Student: The site on this target, a DUF4878 domain-containing protein from Bacteroidales, offers greasy and aromatic side chains, mostly on strands, with charged groups around them. How does a helical minibinder cover the one while accommodating the other?

Target: MANYATNIFHARTENKTDLDKIEAFLDDTFSEFTNRYGDSVDAEFSSRWVYPEEEIKKLVESLEDKDKVYIKILTYEFEDEYVSFRIFSQGEWKVKLVTE

Starting binder: QKKLSSKEKKRELRLYILKVFVKILKKAFESDDDEEGIDLEEMAEFFKKVKKMPDEEAEEFFKQFLKKFGISFDFLLQ

Structure prediction before any mutation:
């Protein structure tokens, strides 16, 4: 059985176009539950083995107002003892915790 | 009867530590109060130390970590 990591995702932005992009990207890329409320999107989804770095990078690159978006992602996979917790704010990834 | 090998017991201890660590991170994830939140860099350094420790020391060090962050045994039983 292939190993899948669980991702717990939160993003918020006052830019409604970017919030639409985030919601659409999560629905299209991961086919998981996405919950939008106010200026926020929450999601829980699976990725193969680890934090889905390339997919999230593509999402962030697509945003109009990177300086105004806040993203946090907790990724974990217990069999391989993997945890990642990352925060994007003010146009850059400010926090990176990886259990490598 | 169930008797885990020494290697299996050590793996179960390490998995338990990781699961508690994730439970703590989930609580931090639910909080938007960055100024009163858990220091993630300090948590990362604690976990890195535990991961490199001999197994005989890891449990006690992890208990000290939980005490430092005010995490009770009741939280762990949830």
């Amino acid at each position: 059985m292939a190993n899948y990591a669980t991702n717990i995702f939160h993003a918020r932005t006052e830019n409604k176009t970017d919030l639409d992009k985030i919601e659409a990207f999560l629905d299209d890329t991961f086919s998981e539950f996405t919950n939008r409320y106010g200026d926020s999107v929450d999601a829980e989804f699976s990725s193969r083995w680890v934090y889905p770095e390339e997919e999230i990078k593509k999402l962030v690159e697509s945003l109009e107002d990177k300086d105004k978006v806040y993203i946090k992602i907790l990724t974990y996979e217990f069999e391989d003892e993997y945890v990642s917790f990352r925060i994007f704010s003010q146009g850059e990834w400010k926090v990176k915790l990886v259990t490598e | 009867q169930k008797k885990l090998s020494s290697k299996e017991k050590k793996r179960e201890l390490r998995l338990y530590i990781l699961k508690v660590f994730v439970k703590i991170l989930k609580k931090a994830f639910e909080s938007d109060d960055d100024e009163e939140g858990i220091d993630l860099e300090e948590m990362a350094e604690f976990f890195k130390k535990v991961k490199k420790m001999p197994d005989e020391e890891a449990e006690e060090f992890f208990k000290q970590f939980l005490k430092k962050f005010g995490i009770s045994f009741d939280f762990l039983l949830q």

Tutor: We can approach that mutant by mutant, comparing each with the best design so far. Structures and outcomes alike come from computation, with nothing measured in an assay. Initially, the binder's first helix lies across target Phe78, Val83, Leu74 and Phe85, while its third reaches target Phe85, Leu97 and Thr99.

Student: What does D32M/L40E/A44D do?

Tutor: It scores far below the start. Binder Asp32 loses the charge that pairs with target Arg12, while acids replace side chains resting on target Phe85 and Leu97. No reliable pose emerges, so the cause stays uncertain.

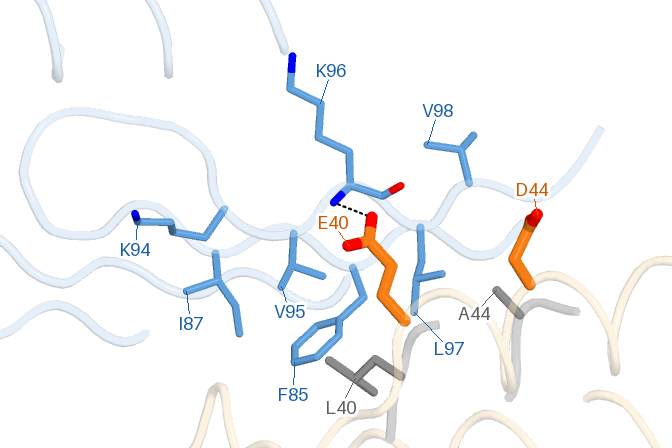
L40E and A44D near target Phe85 and Leu97, with old side chains gray, new ones orange and target residues blue. Only one of the repeated predictions is pictured each time, with dashes for its possible hydrogen bonds; the text counts only contacts that most of the models share.

Student: And L25D/L40Y/A44G?

Tutor: The modelled interface deteriorates sharply, again without a trustworthy pose. Aspartate probably suits target Leu74 and Phe85 less than binder Leu25 does, and glycine can loosen a helix, but no mutation is isolated.

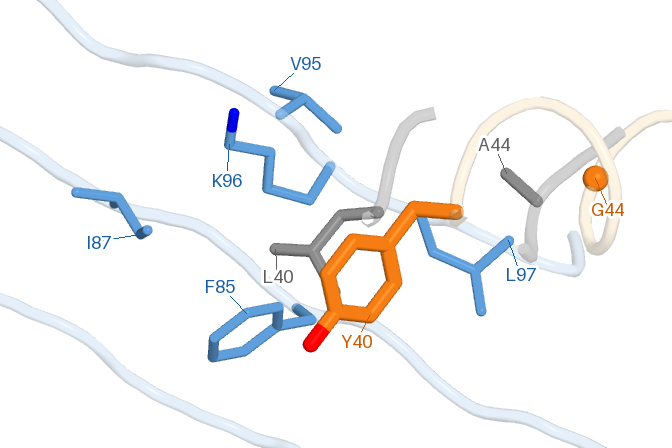
L40Y and A44G near target Phe85, Ile87 and Leu97.

Student: How about R14Y/F21Y/L25F?

Tutor: That is a poorer predicted binder. Both tyrosines keep their predecessors' contacts, and binder Phe25 reaches additionally to target Val83 and Leu97. However, binder Lys26 loses its hydrogen bond to target Tyr76, so the added bulk may shift the helix.

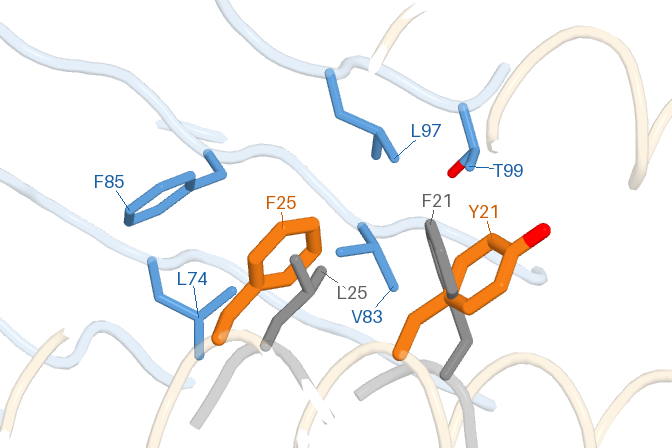
L25F and F21Y with target Leu74, Val83, Phe85 and Leu97.

Student: What about V22I?

Tutor: It scores level with the start. Isoleucine nestles against target Tyr76, Phe78 and Val83 just as valine does, so the extra carbon seems merely tolerated.

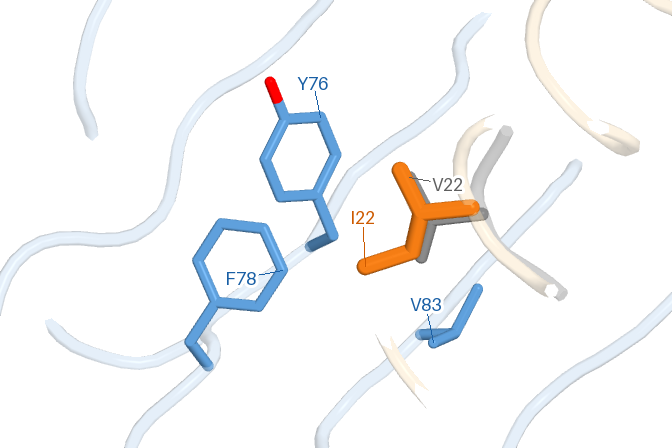
V22I among target Tyr76, Phe78 and Val83.

Student: What happens with L15I/F29L/K51Q?

Tutor: The modelled interface improves, and all three are carried forward. Binder Leu29 touches less than phenylalanine but keeps target Ile8, Lys72, Leu74 and Phe85, and binder Ala28 gains a backbone hydrogen bond to that lysine. Binder position 15 moves from target Phe78 to Glu81, and binder Gln51 settles against target Thr99. The credit cannot be divided.

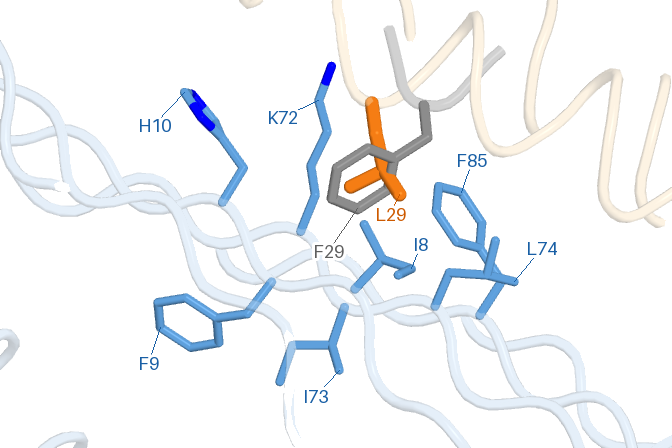
F29L with target Ile8, Lys72, Leu74 and Phe85.

Student: What does D34E do on that design?

Tutor: Predicted binding hardly moves. Binder Asp34 pairs with target Arg12 at this stage and glutamate does not, but binder Asp32 takes over the salt bridge, perhaps compensating.

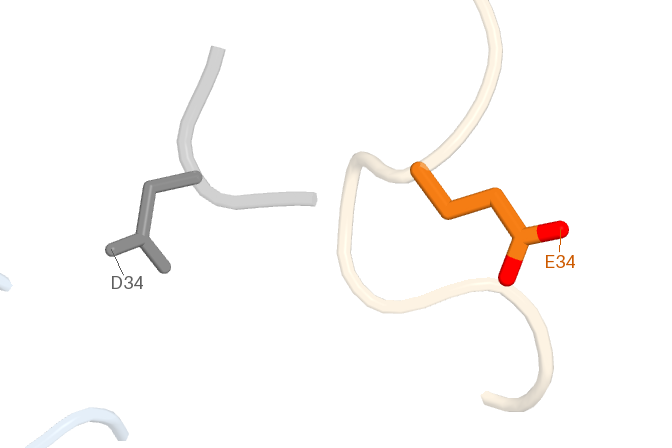
D34E, with the old binder overlaid on the new pose and no target residue close enough to draw.

Student: And R14K?

Tutor: It is predicted to weaken binding. Binder Arg14 only grazes target Glu81, and lysine makes no lasting contact. Arginine's longer reach may help, though so faint a contact explains little.

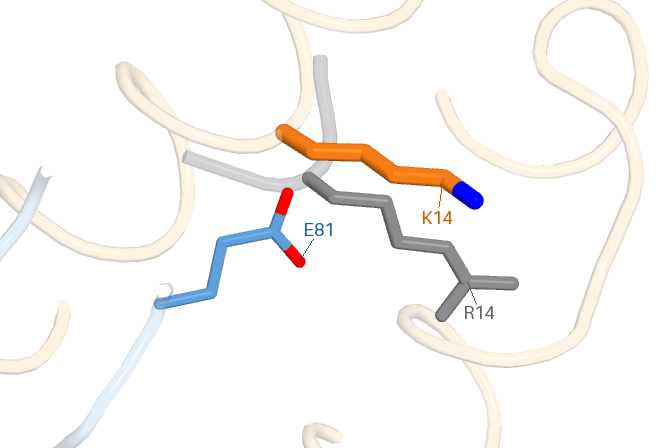
R14K near target Glu81.

Student: How does A44E/F47L/Q51S fare?

Tutor: It ties with the best design so far. The binder's third helix touches less: Glu44 only brushes target Leu97, while Leu47 and Ser51 let go of target Thr99. A new salt bridge from binder Arg14 to target Glu81 may offset that.

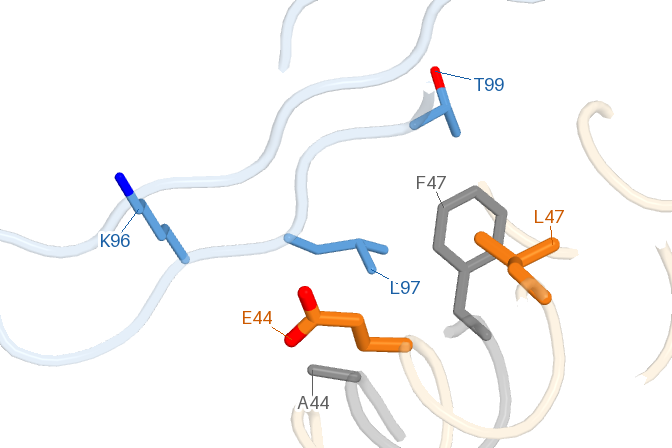
F47L and A44E near target Lys96, Leu97 and Thr99.

Student: What about L40I?

Tutor: The prediction is essentially unchanged. Either hydrophobic isomer leans on target Phe85, so branching seems unimportant here.

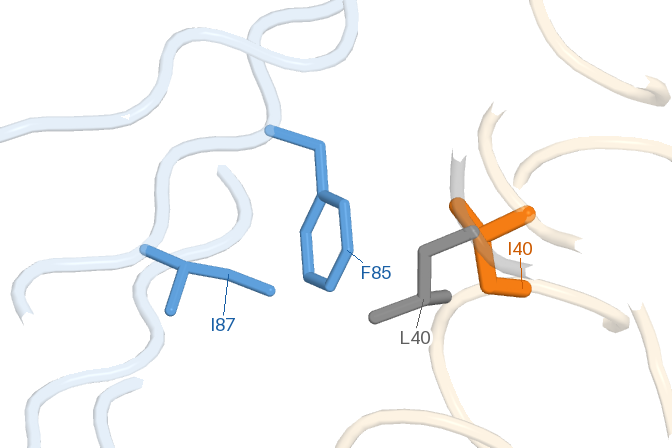
L40I beside target Phe85 and Ile87.

Student: And R11H/D34S/K48R?

Tutor: It scores about the same. Binder His11 hydrogen-bonds to target Glu81 in place of arginine's salt bridge, binder Ser34 gives up target Arg12, and binder Arg48 skims target Lys96. Neither salt bridge looks indispensable.

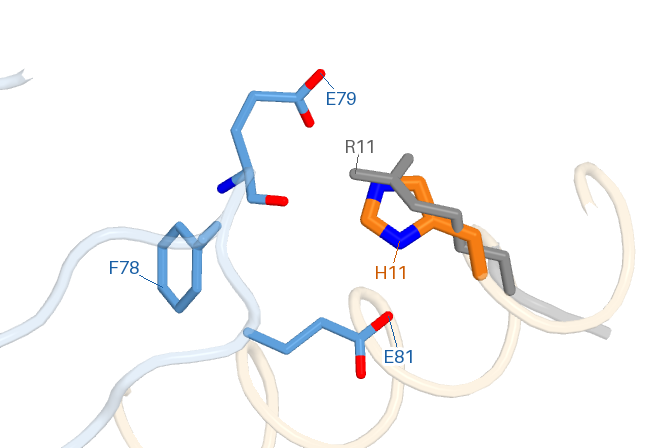
R11H with target Phe78, Glu79 and Glu81.

Student: What does L18W do?

Tutor: It is predicted to diminish binding. Binder Leu18 fits among target Phe78, Glu81 and Val83. Tryptophan hydrogen-bonds to that glutamate and reaches target Thr99, but abandons Phe78. Binder Arg11 also loses its salt bridge and binder Phe47 its contact with Thr99, suggesting crowding.

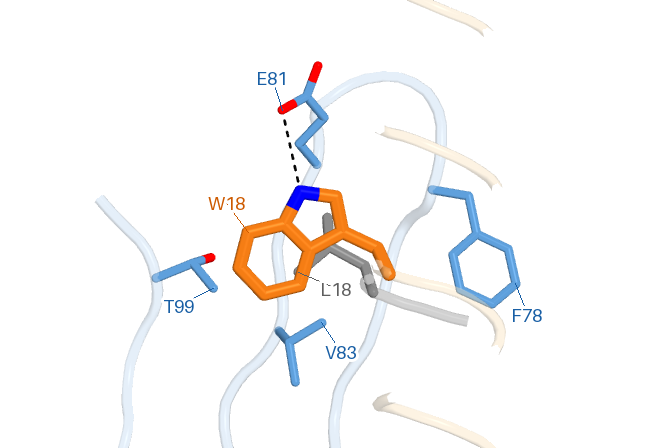
L18W among target Phe78, Glu81, Val83 and Thr99.

Student: How about L18E/S31R/L40E?

Tutor: It is a much poorer predicted binder, although all three positions keep their contacts, including the backbone hydrogen bond from binder position 31 to target Lys72. The likely problem is chemical: both new acids lie against hydrophobic surface, where shedding water is costly, and binder Glu18 also faces target Glu81.

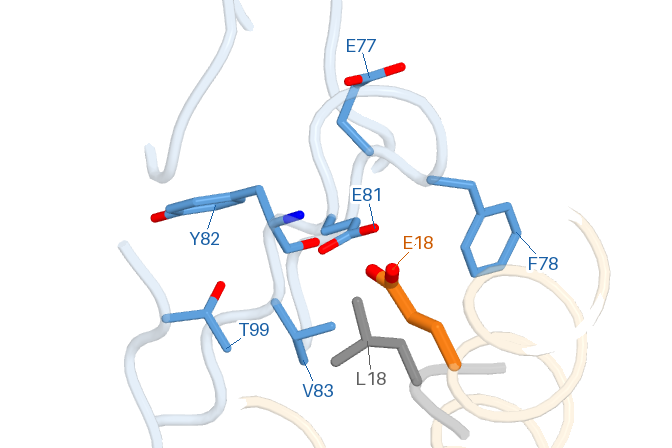
L18E with target Phe78, Glu81 and Val83.

Student: And R11F?

Tutor: The modelled interface deteriorates. Binder Arg11 pairs with target Glu81 and hydrogen-bonds to the backbone of target Glu79. Phenylalanine can do neither, and scarcely reaches Glu81.

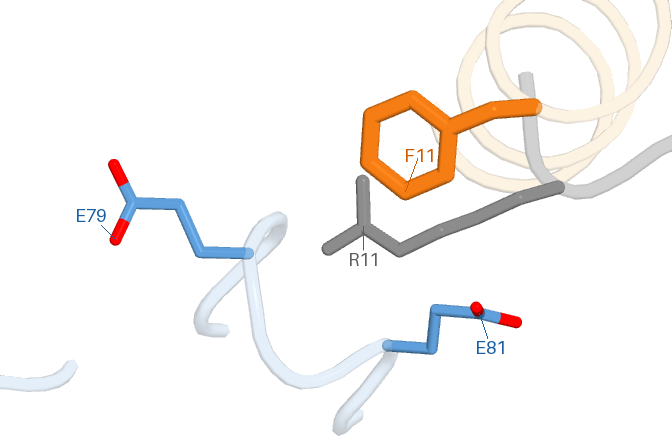
R11F near target Glu79 and Glu81.

Student: What about R11K?

Tutor: It matches the best design so far, and lysine keeps both interactions. Together with the histidine mutant, this suggests the position needs a hydrogen-bond donor more than arginine specifically.

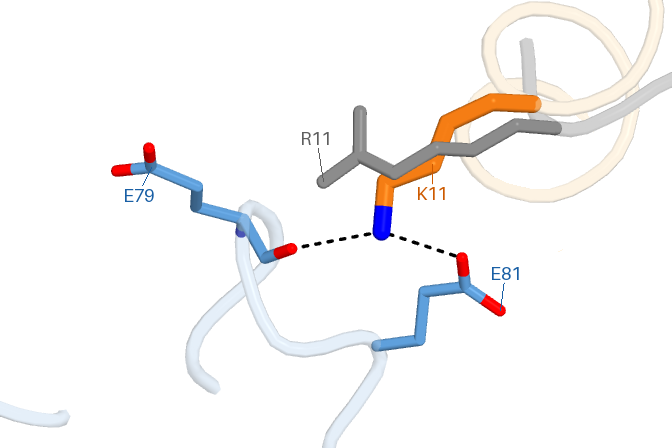
R11K near target Glu79 and Glu81.

Student: What happens with L25M/L29Y/Q51D?

Tutor: It scores below the best design so far. Binder Met25 keeps leucine's partners, but binder Tyr29 loses target Leu74 and Phe85, and binder Asp51 loses target Thr99. Since serine at 51 gives up that contact in a neutral mutant, the lost hydrophobic packing is the likelier cause.

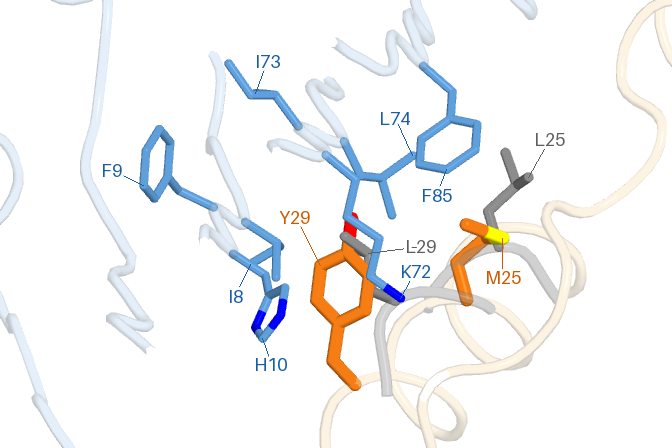
L29Y and L25M with target Ile8, Lys72, Leu74 and Phe85.

Student: And L18K/K19A/D32E?

Tutor: It is predicted to weaken binding greatly, with no dependable pose to inspect. Binder Leu18 and Lys19 both cover target Phe78, so charging one and shortening the other plausibly spoils that patch. Lengthening binder Asp32, beside target Arg12, could also contribute.

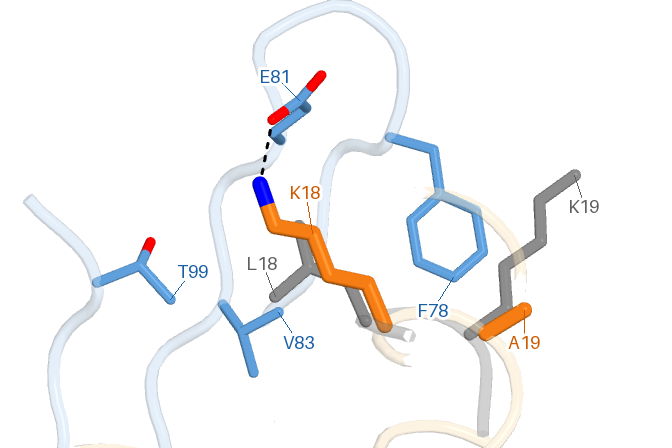
L18K and K19A near target Phe78, Glu81 and Val83.

Student: What does F47W do?

Tutor: It is predicted to boost binding, and is kept. Phenylalanine rests on target Leu97 and Thr99. Tryptophan retains Leu97, extends to target Val83 and hydrogen-bonds to Thr99. A broad ring with a donor seems to suit this partly polar spot, even though binder Arg11 loses its salt bridge.

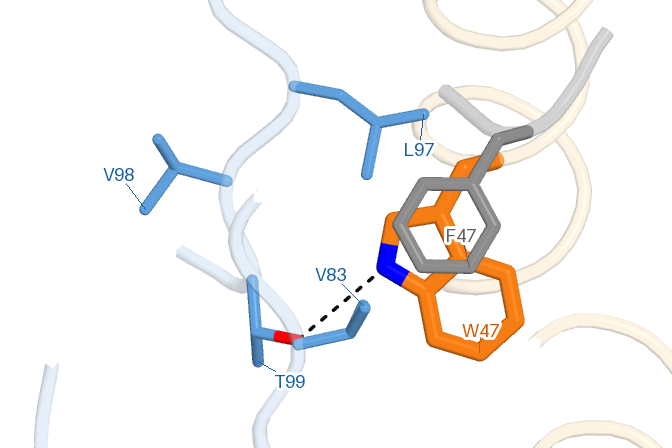
F47W with target Val83, Leu97 and Thr99.

Student: And D34E/L40F/L76A?

Tutor: It scores above the tryptophan design, so all three stay. Binder Phe40 keeps target Phe85, trading target Ile87 and Val95 for Lys96, while binder Arg11 and Arg14 both gain salt bridges to target Glu81. Binder positions 34 and 76 make no stable contact before or after. The new ring is a plausible contributor, but is never tested alone.

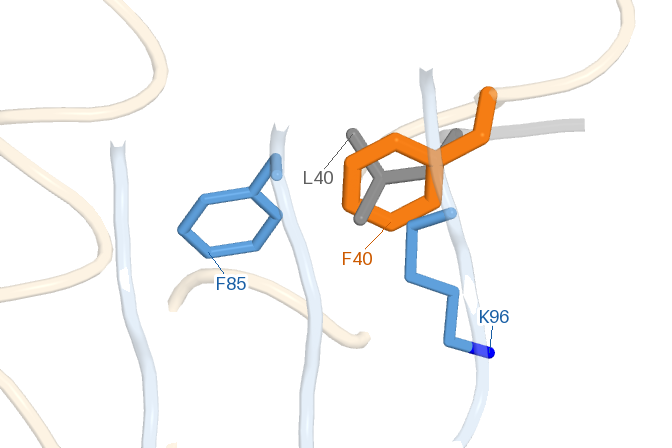
L40F with target Phe85 and Lys96, the old binder overlaid on the new pose.

Student: Which design comes out best overall?

Tutor: That last one, carrying L15I/F29L/D34E/L40F/F47W/K51Q/L76A. It scores far above the start, and its interface is modelled with confidence.

Final binder: QKKLSSKEKKRELRIYILKVFVKILKKALESDDEEEGIDFEEMAEFWKKVQKMPDEEAEEFFKQFLKKFGISFDFALQ

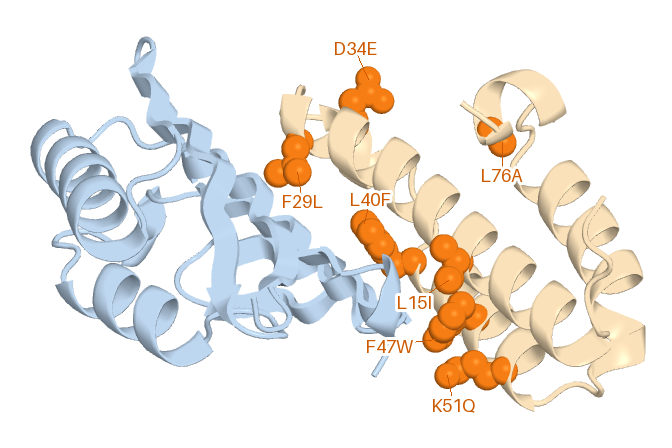
The final complex, with the target pale blue, the binder pale orange and side chains that differ from the start as orange spheres.

Student: So what does this target want from a binder?

Tutor: The predictions favor medium-sized aliphatic side chains along the binder's first helix: leucine at 18 and valine or isoleucine at 22 over target Phe78 and Val83, and leucines at 25 and 29 over target Leu74 and Phe85. The binder's third helix has room for rings, with tryptophan at 47 beside target Thr99 and, less certainly, phenylalanine at 40 on target Phe85.

At the margins, they favor a donor at binder position 11 and arginine at 14 facing target Glu81, and the best design also sets binder Asp32 and Glu35 against target Arg12 and Lys72. Avoid extra bulk at binder position 18 and a nonpolar ring at 11. Charges at binder positions 18, 25 and 40 also look risky: they are tried only alongside other mutations, but every such mutant scores far lower.